# Mutations at the interface between a minibinder and HesB

The target is the Fe-S cluster assembly protein HesB from a Streptosporangiales bacterium: MLALTDNAVSVIRQLASTTETPETTGVRIATSDEETLSLALAPEATDGDQVVENQGARVYLAGDAATLLNDRTLDAAVEEDGSVQFFVAPDAPETPQEG

The starting design is a 94-residue minibinder: RRLTEREYDELADDFVDALEDYSEDEIDDVIDDFIDDFGEKMDFDRARRRAVRRHLRRYVRAILELVERGNPRRARRLLRRFMKFFRLRIIIEQ

In silico complex, binder last:
Amino acid sequence: MLALTDNAVSVIRQLASTTETPETTGVRIATSDEETLSLALAPEATDGDQVVENQGARVYLAGDAATLLNDRTLDAAVEEDGSVQFFVAPDAPETPQEG
Amino acid sequence: RRLTEREYDELADDFVDALEDYSEDEIDDVIDDFIDDFGEKMDFDRARRRAVRRHLRRYVRAILELVERGNPRRARRLLRRFMKFFRLRIIIEQ
Repeated sequence: MLALTDNAVSVIRQLASTTETPETTGVRIATSDEETLSLALAPEATDGDQVVENQGARVYLAGDAATLLNDRTLDAAVEEDGSVQFFVAPDAPETPQEG
Repeated sequence: RRLTEREYDELADDFVDALEDYSEDEIDDVIDDFIDDFGEKMDFDRARRRAVRRHLRRYVRAILELVERGNPRRARRLLRRFMKFFRLRIIIEQ
């Protein structure tokens, strides 16, 4: 299952909170090619999507995207001009203890 | 931007070689140099570079331990694994 950082949750909620979007609005992630994923607002899941929900942020994963992102963590970074970047956070190299 | 396997090798070699010669007091400089080179090659913006740097610091302890044990090959492999998490590009569509 895909995990979301707090940054990713916050950004997804902000993107989904436009004036006239349904309550089920989230971001849908699908593959474009082997190493590129597309992310777009979606008013609801498409049949067959994996649904990830955390703290009011909804992510809809198309089949190939769900496979690529399985057990990964989605993170986000916001630029000084307000633009957003999403990326896969690296796994921890080791987990000597919980933090 | 897509890196070749040779580019990954060069980035890992430069970082690990620098750690073999650096004192722990200089580790931030080694990290900064790596982030500049990796970020330039991947065309990361400032926010992305800050995020990558934050995650890299968690890997640095493991890499240093491998170097100190005389195992720089495993250190390079660990850093290559770190870098390859950023191969997946997520593009926001309008």

The site includes a target strand running from Thr36 to Ala40 and a hydrophobic patch formed by target Leu37, Leu39, Val84, Phe86 and Phe87. The target also presents the acidic residues Glu35, Asp75 and Glu79, and a proline-rich tail from Ala89 to Gly99. Binder residues 89 to 93 pair with the target strand through backbone hydrogen bonds, while the binder's third and fourth helices meet other strands and the tail.

All structures and outcomes here come from computation, so they are plausible predictions that no experiment has checked. Each variant is made from, and compared with, the best design so far, called the baseline. Mutations are always in the binder, and target residues are identified as such.

## The helices facing the target's tail

Phe86→Ala is computed to be strongly unfavorable, and the starting design remains the baseline. In the fourth helix, the binder's Phe86 rests against target Pro90, whereas alanine only grazes target Val88. Nearby, His55 moves off target Pro90 toward target Thr73 and Ala89, and Phe85 loses contact with target Asp91. Aromatic rings stack well against proline, so removing this ring probably leaves a gap that unsettles the surrounding interface.

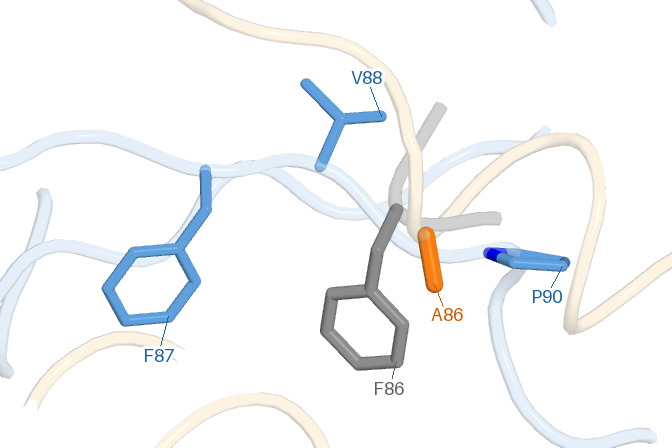
Phe86→Ala is shown with the old side chain in gray, the new one in orange, and target Phe87, Val88 and Pro90 in blue. Only one of the repeated predictions is pictured each time, with dashes for its possible hydrogen bonds; the text follows the consensus of the predictions, so the two can differ.

Arg58→Glu is neutral in the calculation and is not carried forward. The arginine, in the third helix, lies at the fringe of target Ala92 and Pro93. Glutamate sits more closely against target Pro93, and Arg89 gains a hydrogen bond to target Thr36. That a charge reversal matters so little suggests that position 58 has no important electrostatic role.

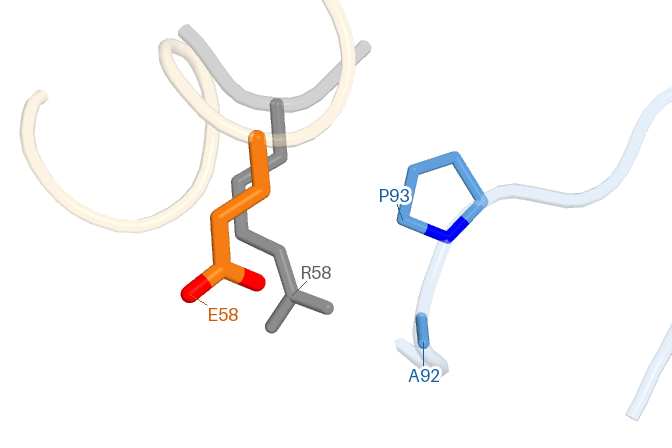
Arg58→Glu is shown beside target Ala92 and Pro93.

## The paired strand and the third helix

Ile90→Val underperforms the baseline in silico, so isoleucine stays. From the binder's strand, Ile90 reaches target Leu37, Leu39, Phe86 and Phe87. Valine keeps the other contacts but no longer reaches target Phe87. Both residues are branched and well suited to a strand, so the likely cost is that valine, one carbon smaller, fills the hydrophobic patch less completely.

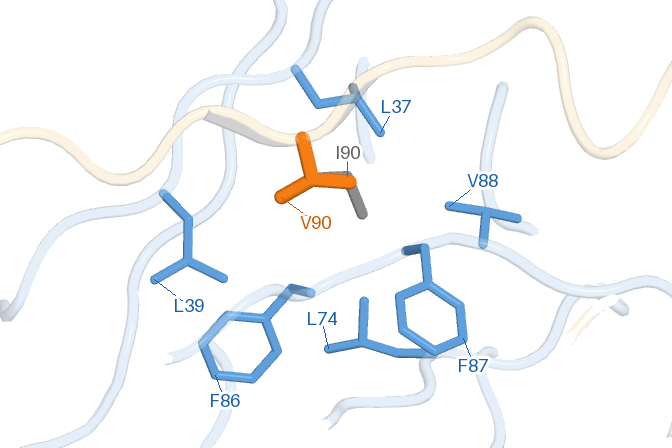
Ile90→Val is shown among target Leu37, Leu39, Phe86 and Phe87.

His55→Tyr + Glu93→Gln is favored by the calculation and becomes the baseline. Tyr55, in the third helix, preserves the histidine's hydrogen bond to target Asp75 and its contact with target Pro90, and also lies against target Phe87 and Ala89. Gln93, just past the strand, behaves like the glutamate, touching target Ser38 and pairing with the backbone of target Leu39. The larger ring may help by covering more nonpolar surface, and losing a negative charge may suit this acidic target. Because the mutations arrive together, neither can be given the credit alone.

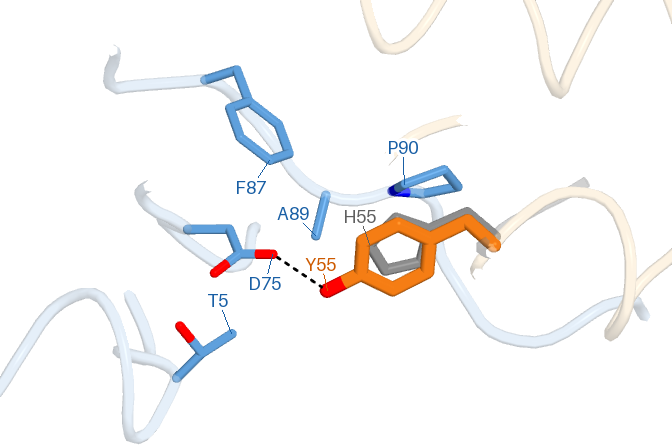
His55→Tyr is shown with target Asp75, Phe87, Ala89 and Pro90.

## Along the third helix and the loop before it

Asp45→Asn outperforms the baseline in silico and is carried forward. In the loop before the third helix, Asp45 hydrogen-bonds to target Gln85 but places its negative charge near target Glu79. Asparagine, similar in size but uncharged, hydrogen-bonds to target Glu79 instead and remains in contact with target Gln85. Elsewhere, Arg2 gains a salt bridge to target Asp33. Relief of repulsion from the closely placed aspartate is a plausible reason for the gain.

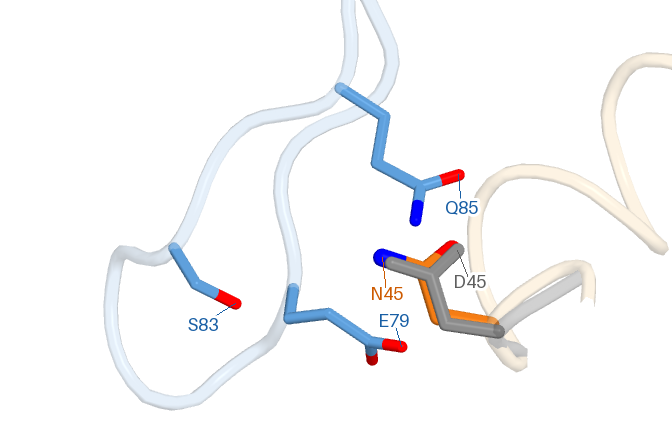
Asp45→Asn is shown near target Glu79, Ser83 and Gln85.

Tyr59→Trp + Phe86→Trp is disfavored by the calculation, and neither mutation is kept. Trp59, in the third helix, retains the tyrosine's hydrogen bond to the backbone of target Asp91 and its contact with target Pro93, while spreading over target Pro90 and Asp91. Trp86 meets target Phe87 and Pro90, as the baseline's phenylalanine does. Farther away, Arg2 loses its salt bridge to target Asp33, Arg46 its backbone hydrogen bond to target Glu79, and Arg48 its contact with target Phe87. The bulkier rings may shift how the binder sits, although either one or both could be responsible.

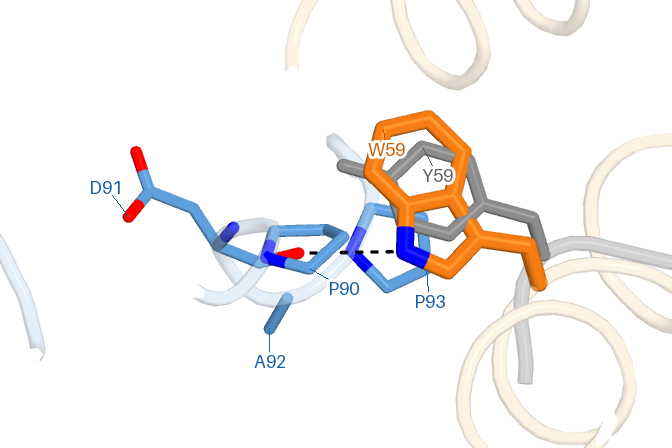
Tyr59→Trp is shown along target Pro90, Asp91, Ala92 and Pro93.

Ala47→Leu leaves the computed result essentially unchanged, and alanine is retained. Near the start of the third helix, Ala47 touches target Ala77 and Glu79 and makes a backbone hydrogen bond to the latter. Leucine extends to target Ser83, Val84 and Gln85, but that bond disappears, as do the contacts between Asn45 and target Glu79. The added surface and the lost polar interactions may cancel out.

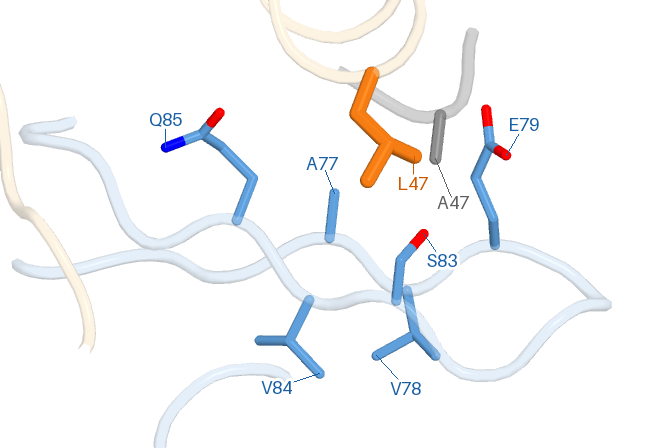
Ala47→Leu is shown with target Ala77, Glu79, Ser83, Val84 and Gln85.

Arg48→Ala is computed to be favorable and joins the baseline. The arginine, also in the third helix, lies against target Gln85 and Phe87, which alanine scarcely reaches. With the long side chain gone, Asp43 and Asn45 form backbone hydrogen bonds to target Gln85, although Asn45 gives up its hydrogen bond to target Glu79. One interpretation is that the smaller residue lets the preceding loop settle against the target, which is worth more than the arginine's own contacts.

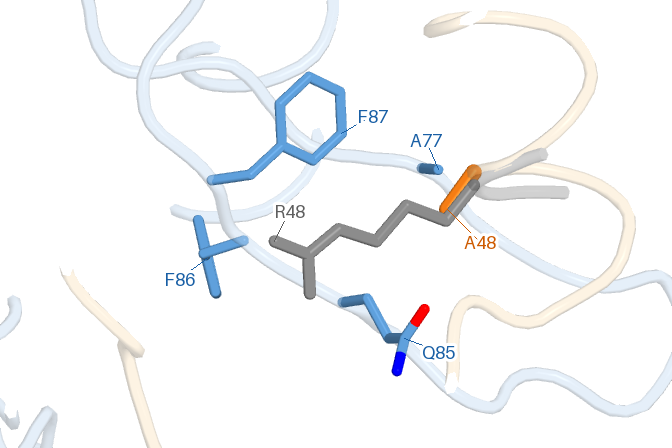
Arg48→Ala is shown facing target Ala77, Gln85, Phe86 and Phe87.

## The edges of the interface

Ala62→Lys performs about as well as the baseline in silico and is not adopted. This third-helix alanine only skirts target Thr95 and Pro96, and lysine is similarly loose beside target Glu94 and Pro96. No salt bridge forms, so a positive charge merely placed near the acidic tail appears to offer little.

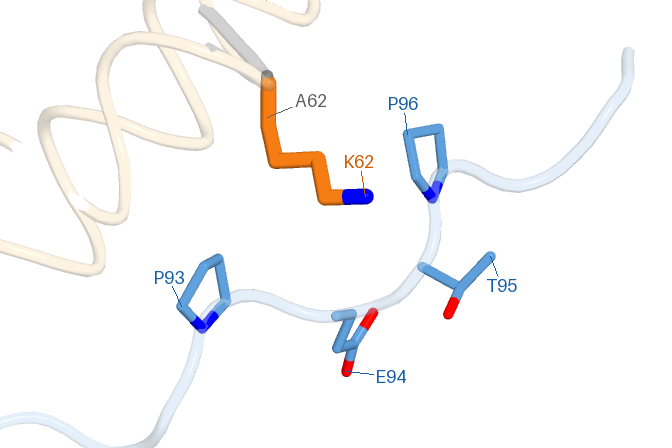
Ala62→Lys is shown beside target Pro93, Glu94, Thr95 and Pro96.

Gln93→Val makes no appreciable difference to the calculation, so glutamine stays. Valine maintains the contact with target Ser38 and the backbone pairing with target Leu39, and additionally touches target Ala40. The position seems to act mainly through its backbone, which either residue can supply.

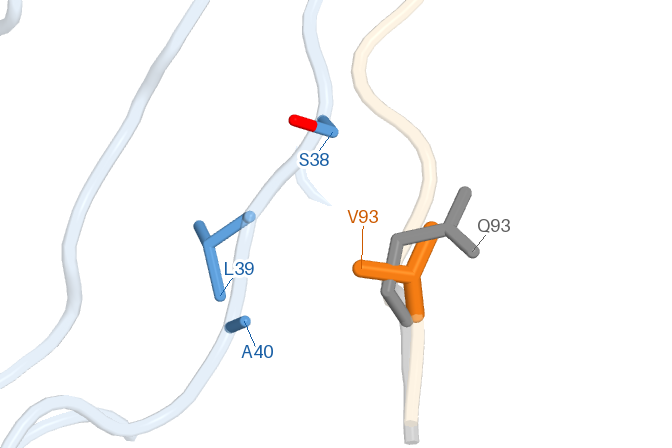
Gln93→Val is shown with target Ser38, Leu39 and Ala40.

Asn45→Glu is computed to be neutral and is not kept. Like asparagine, glutamate contacts target Glu79 and Gln85 and makes a backbone hydrogen bond to the latter. Ala48 gains a backbone hydrogen bond to target Glu79, while Ala47 parts from target Ala77 and Tyr55 from target Phe87. A negative charge is therefore tolerated here, which qualifies the explanation for Asp45→Asn. The longer glutamate may hold its charge clear of target Glu79, or the loop may sit differently now that Arg48 is gone.

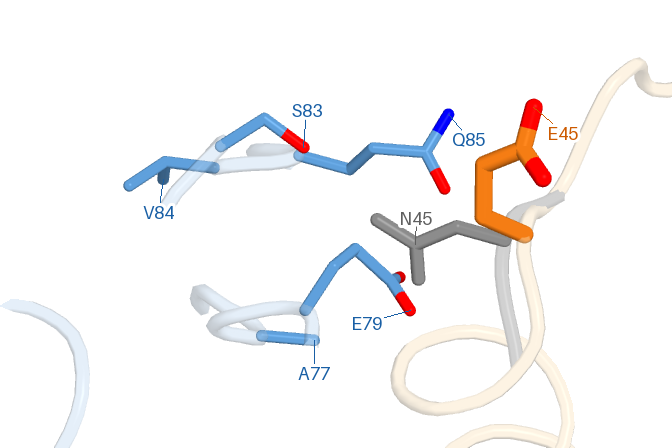
Asn45→Glu is shown near target Ala77, Glu79, Ser83 and Gln85.

Phe44→Lys + Ala47→Arg is neither favored nor disfavored by the calculation, and the baseline stands. Loop position 44 has only glancing contact near target Gln85 with either side chain. Arg47 keeps the backbone hydrogen bond to target Glu79, exchanges target Ala77 for Val78, and forms a salt bridge with target Glu80. Meanwhile, Tyr55 loses contact with target Phe87. That loss may offset the new bridge, or the bridge may be too exposed to water to add much.

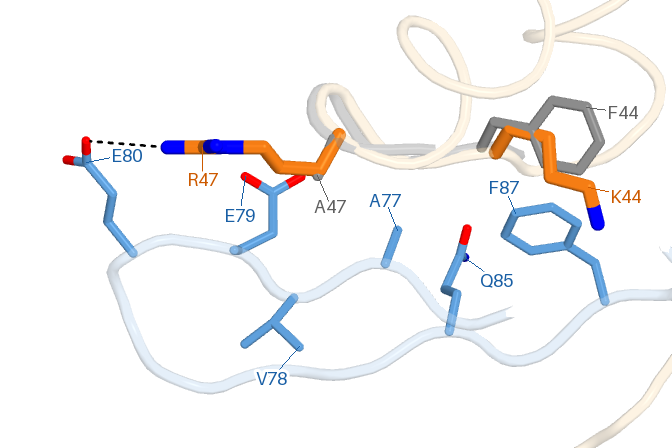
Phe44→Lys + Ala47→Arg is shown with target Val78, Glu79, Glu80, Gln85 and Phe87.

Arg58→Leu + Gln93→Met roughly matches the baseline in silico and is not carried forward. Leucine rests against target Pro93, which the arginine only brushes. Methionine reproduces the glutamine's contact with target Ser38 and its backbone pairing with target Leu39. Together with the earlier single mutations, this suggests that both positions accept varied side chains.

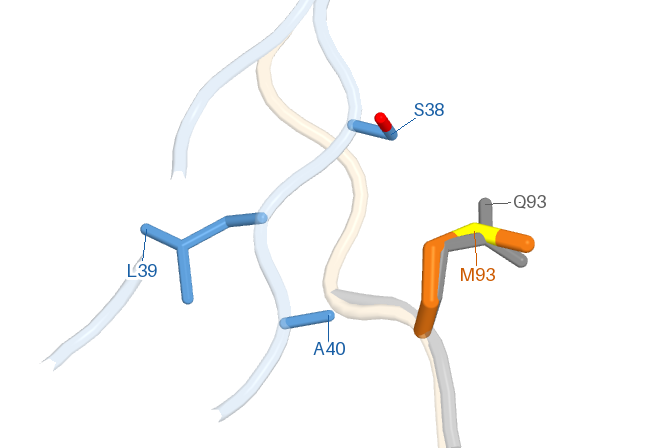
Gln93→Met is shown alongside target Ser38, Leu39 and Ala40.

Arg69→Met has little computed effect, and arginine remains. Far along the third helix, Arg69 hydrogen-bonds to the backbone of target Gln97, whereas methionine finds no lasting partner on the target. The end of the target's tail is probably mobile, which would make a bond to it dispensable.

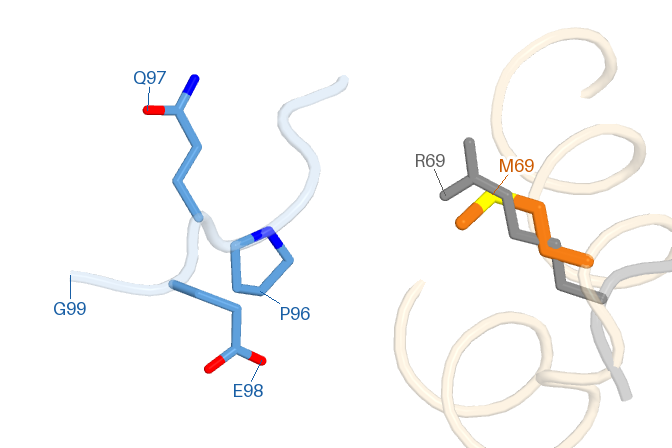
Arg69→Met is shown near target Pro96, Gln97, Glu98 and Gly99.

## The paired strand and the acidic residues beside it

Ile90→Thr underperforms the baseline in silico by a wide margin and is discarded. Threonine still touches target Leu39 and Phe86 but loses target Leu37 and Phe87, and the neighboring Arg89 no longer pairs with the backbone of target Glu35. Threonine resembles valine in shape, with a hydroxyl replacing a methyl group. It probably both underfills the hydrophobic patch and buries a polar group there, which would fit a larger penalty than that seen with valine.

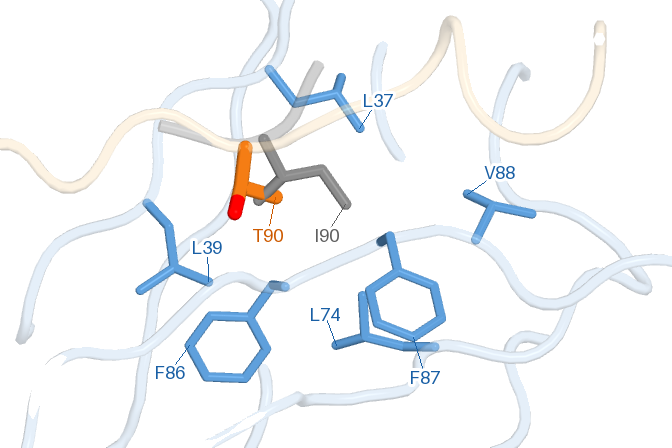
Ile90→Thr is shown among target Leu37, Leu39, Phe86 and Phe87.

Arg2→Lys is computed to be about equal to the baseline and is not adopted. Near the binder's amino terminus, Arg2 forms salt bridges with target Asp33 and Glu35 and lies along the latter. Lysine keeps only the bridge to target Glu35, so the one to target Asp33 appears unnecessary.

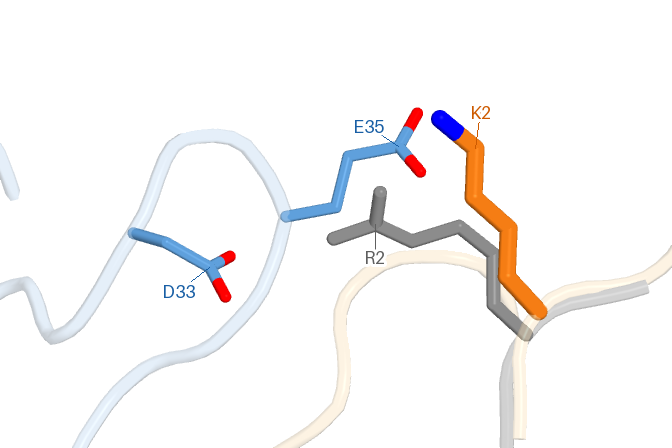
Arg2→Lys is shown with target Asp33 and Glu35.

Arg2→Pro is also neutral in the calculation, leaving the baseline as it is. Proline forms neither salt bridge and makes only marginal contact with target Glu35. The contacts alone do not explain why this loss is tolerated, though surface charge pairs often contribute little because water competes for them.

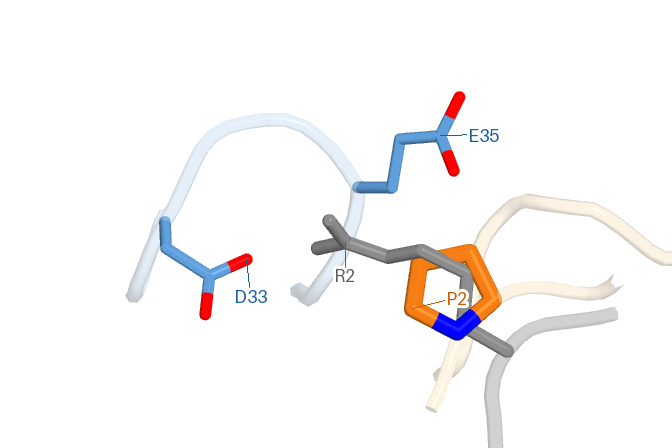
Arg2→Pro is shown beside target Asp33 and Glu35.

## The whole interface

The best design carries Asp45→Asn + Arg48→Ala + His55→Tyr + Glu93→Gln. It far outperforms the starting design in silico, and its interface is predicted with confidence.

Its sequence is: RRLTEREYDELADDFVDALEDYSEDEIDDVIDDFIDDFGEKMDFNRAARRAVRRYLRRYVRAILELVERGNPRRARRLLRRFMKFFRLRIIIQQ

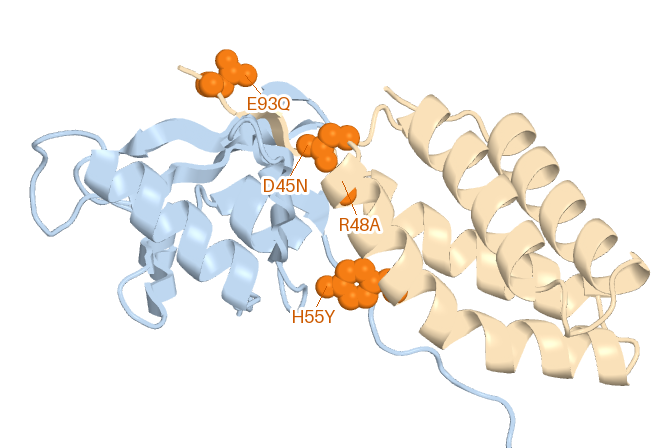
The final complex is shown with the target in pale blue, the binder in pale orange, and the side chains that differ from the start as orange spheres.

The predictions favor a binder whose residues 89 to 93 pair with the backbone of target Glu35, Leu37 and Leu39, with a nonpolar side chain at position 90 large enough to fill the hydrophobic patch. Isoleucine is the best of those tried there. They also favor aromatic residues around target Pro90, supplied by the binder's Tyr55, Phe82, Phe85 and Phe86. The evidence is most direct for Phe86, since Tyr55 is introduced only together with Gln93, and Phe82 and Phe85 are never varied. Near target Glu79 and Gln85, the calculation prefers asparagine to aspartate at position 45, with glutamate tolerated in the final design, and it prefers a small alanine to arginine at position 48.

The changes the predictions warn against are a smaller or polar residue at position 90, loss of the ring at position 86, and tryptophans at positions 59 and 86 together. Binder positions 2, 44, 47, 58, 62 and 69 accept the replacements tried, as does position 93 when glutamine gives way to valine or methionine, and extra contacts at these sites bring no clear predicted gain.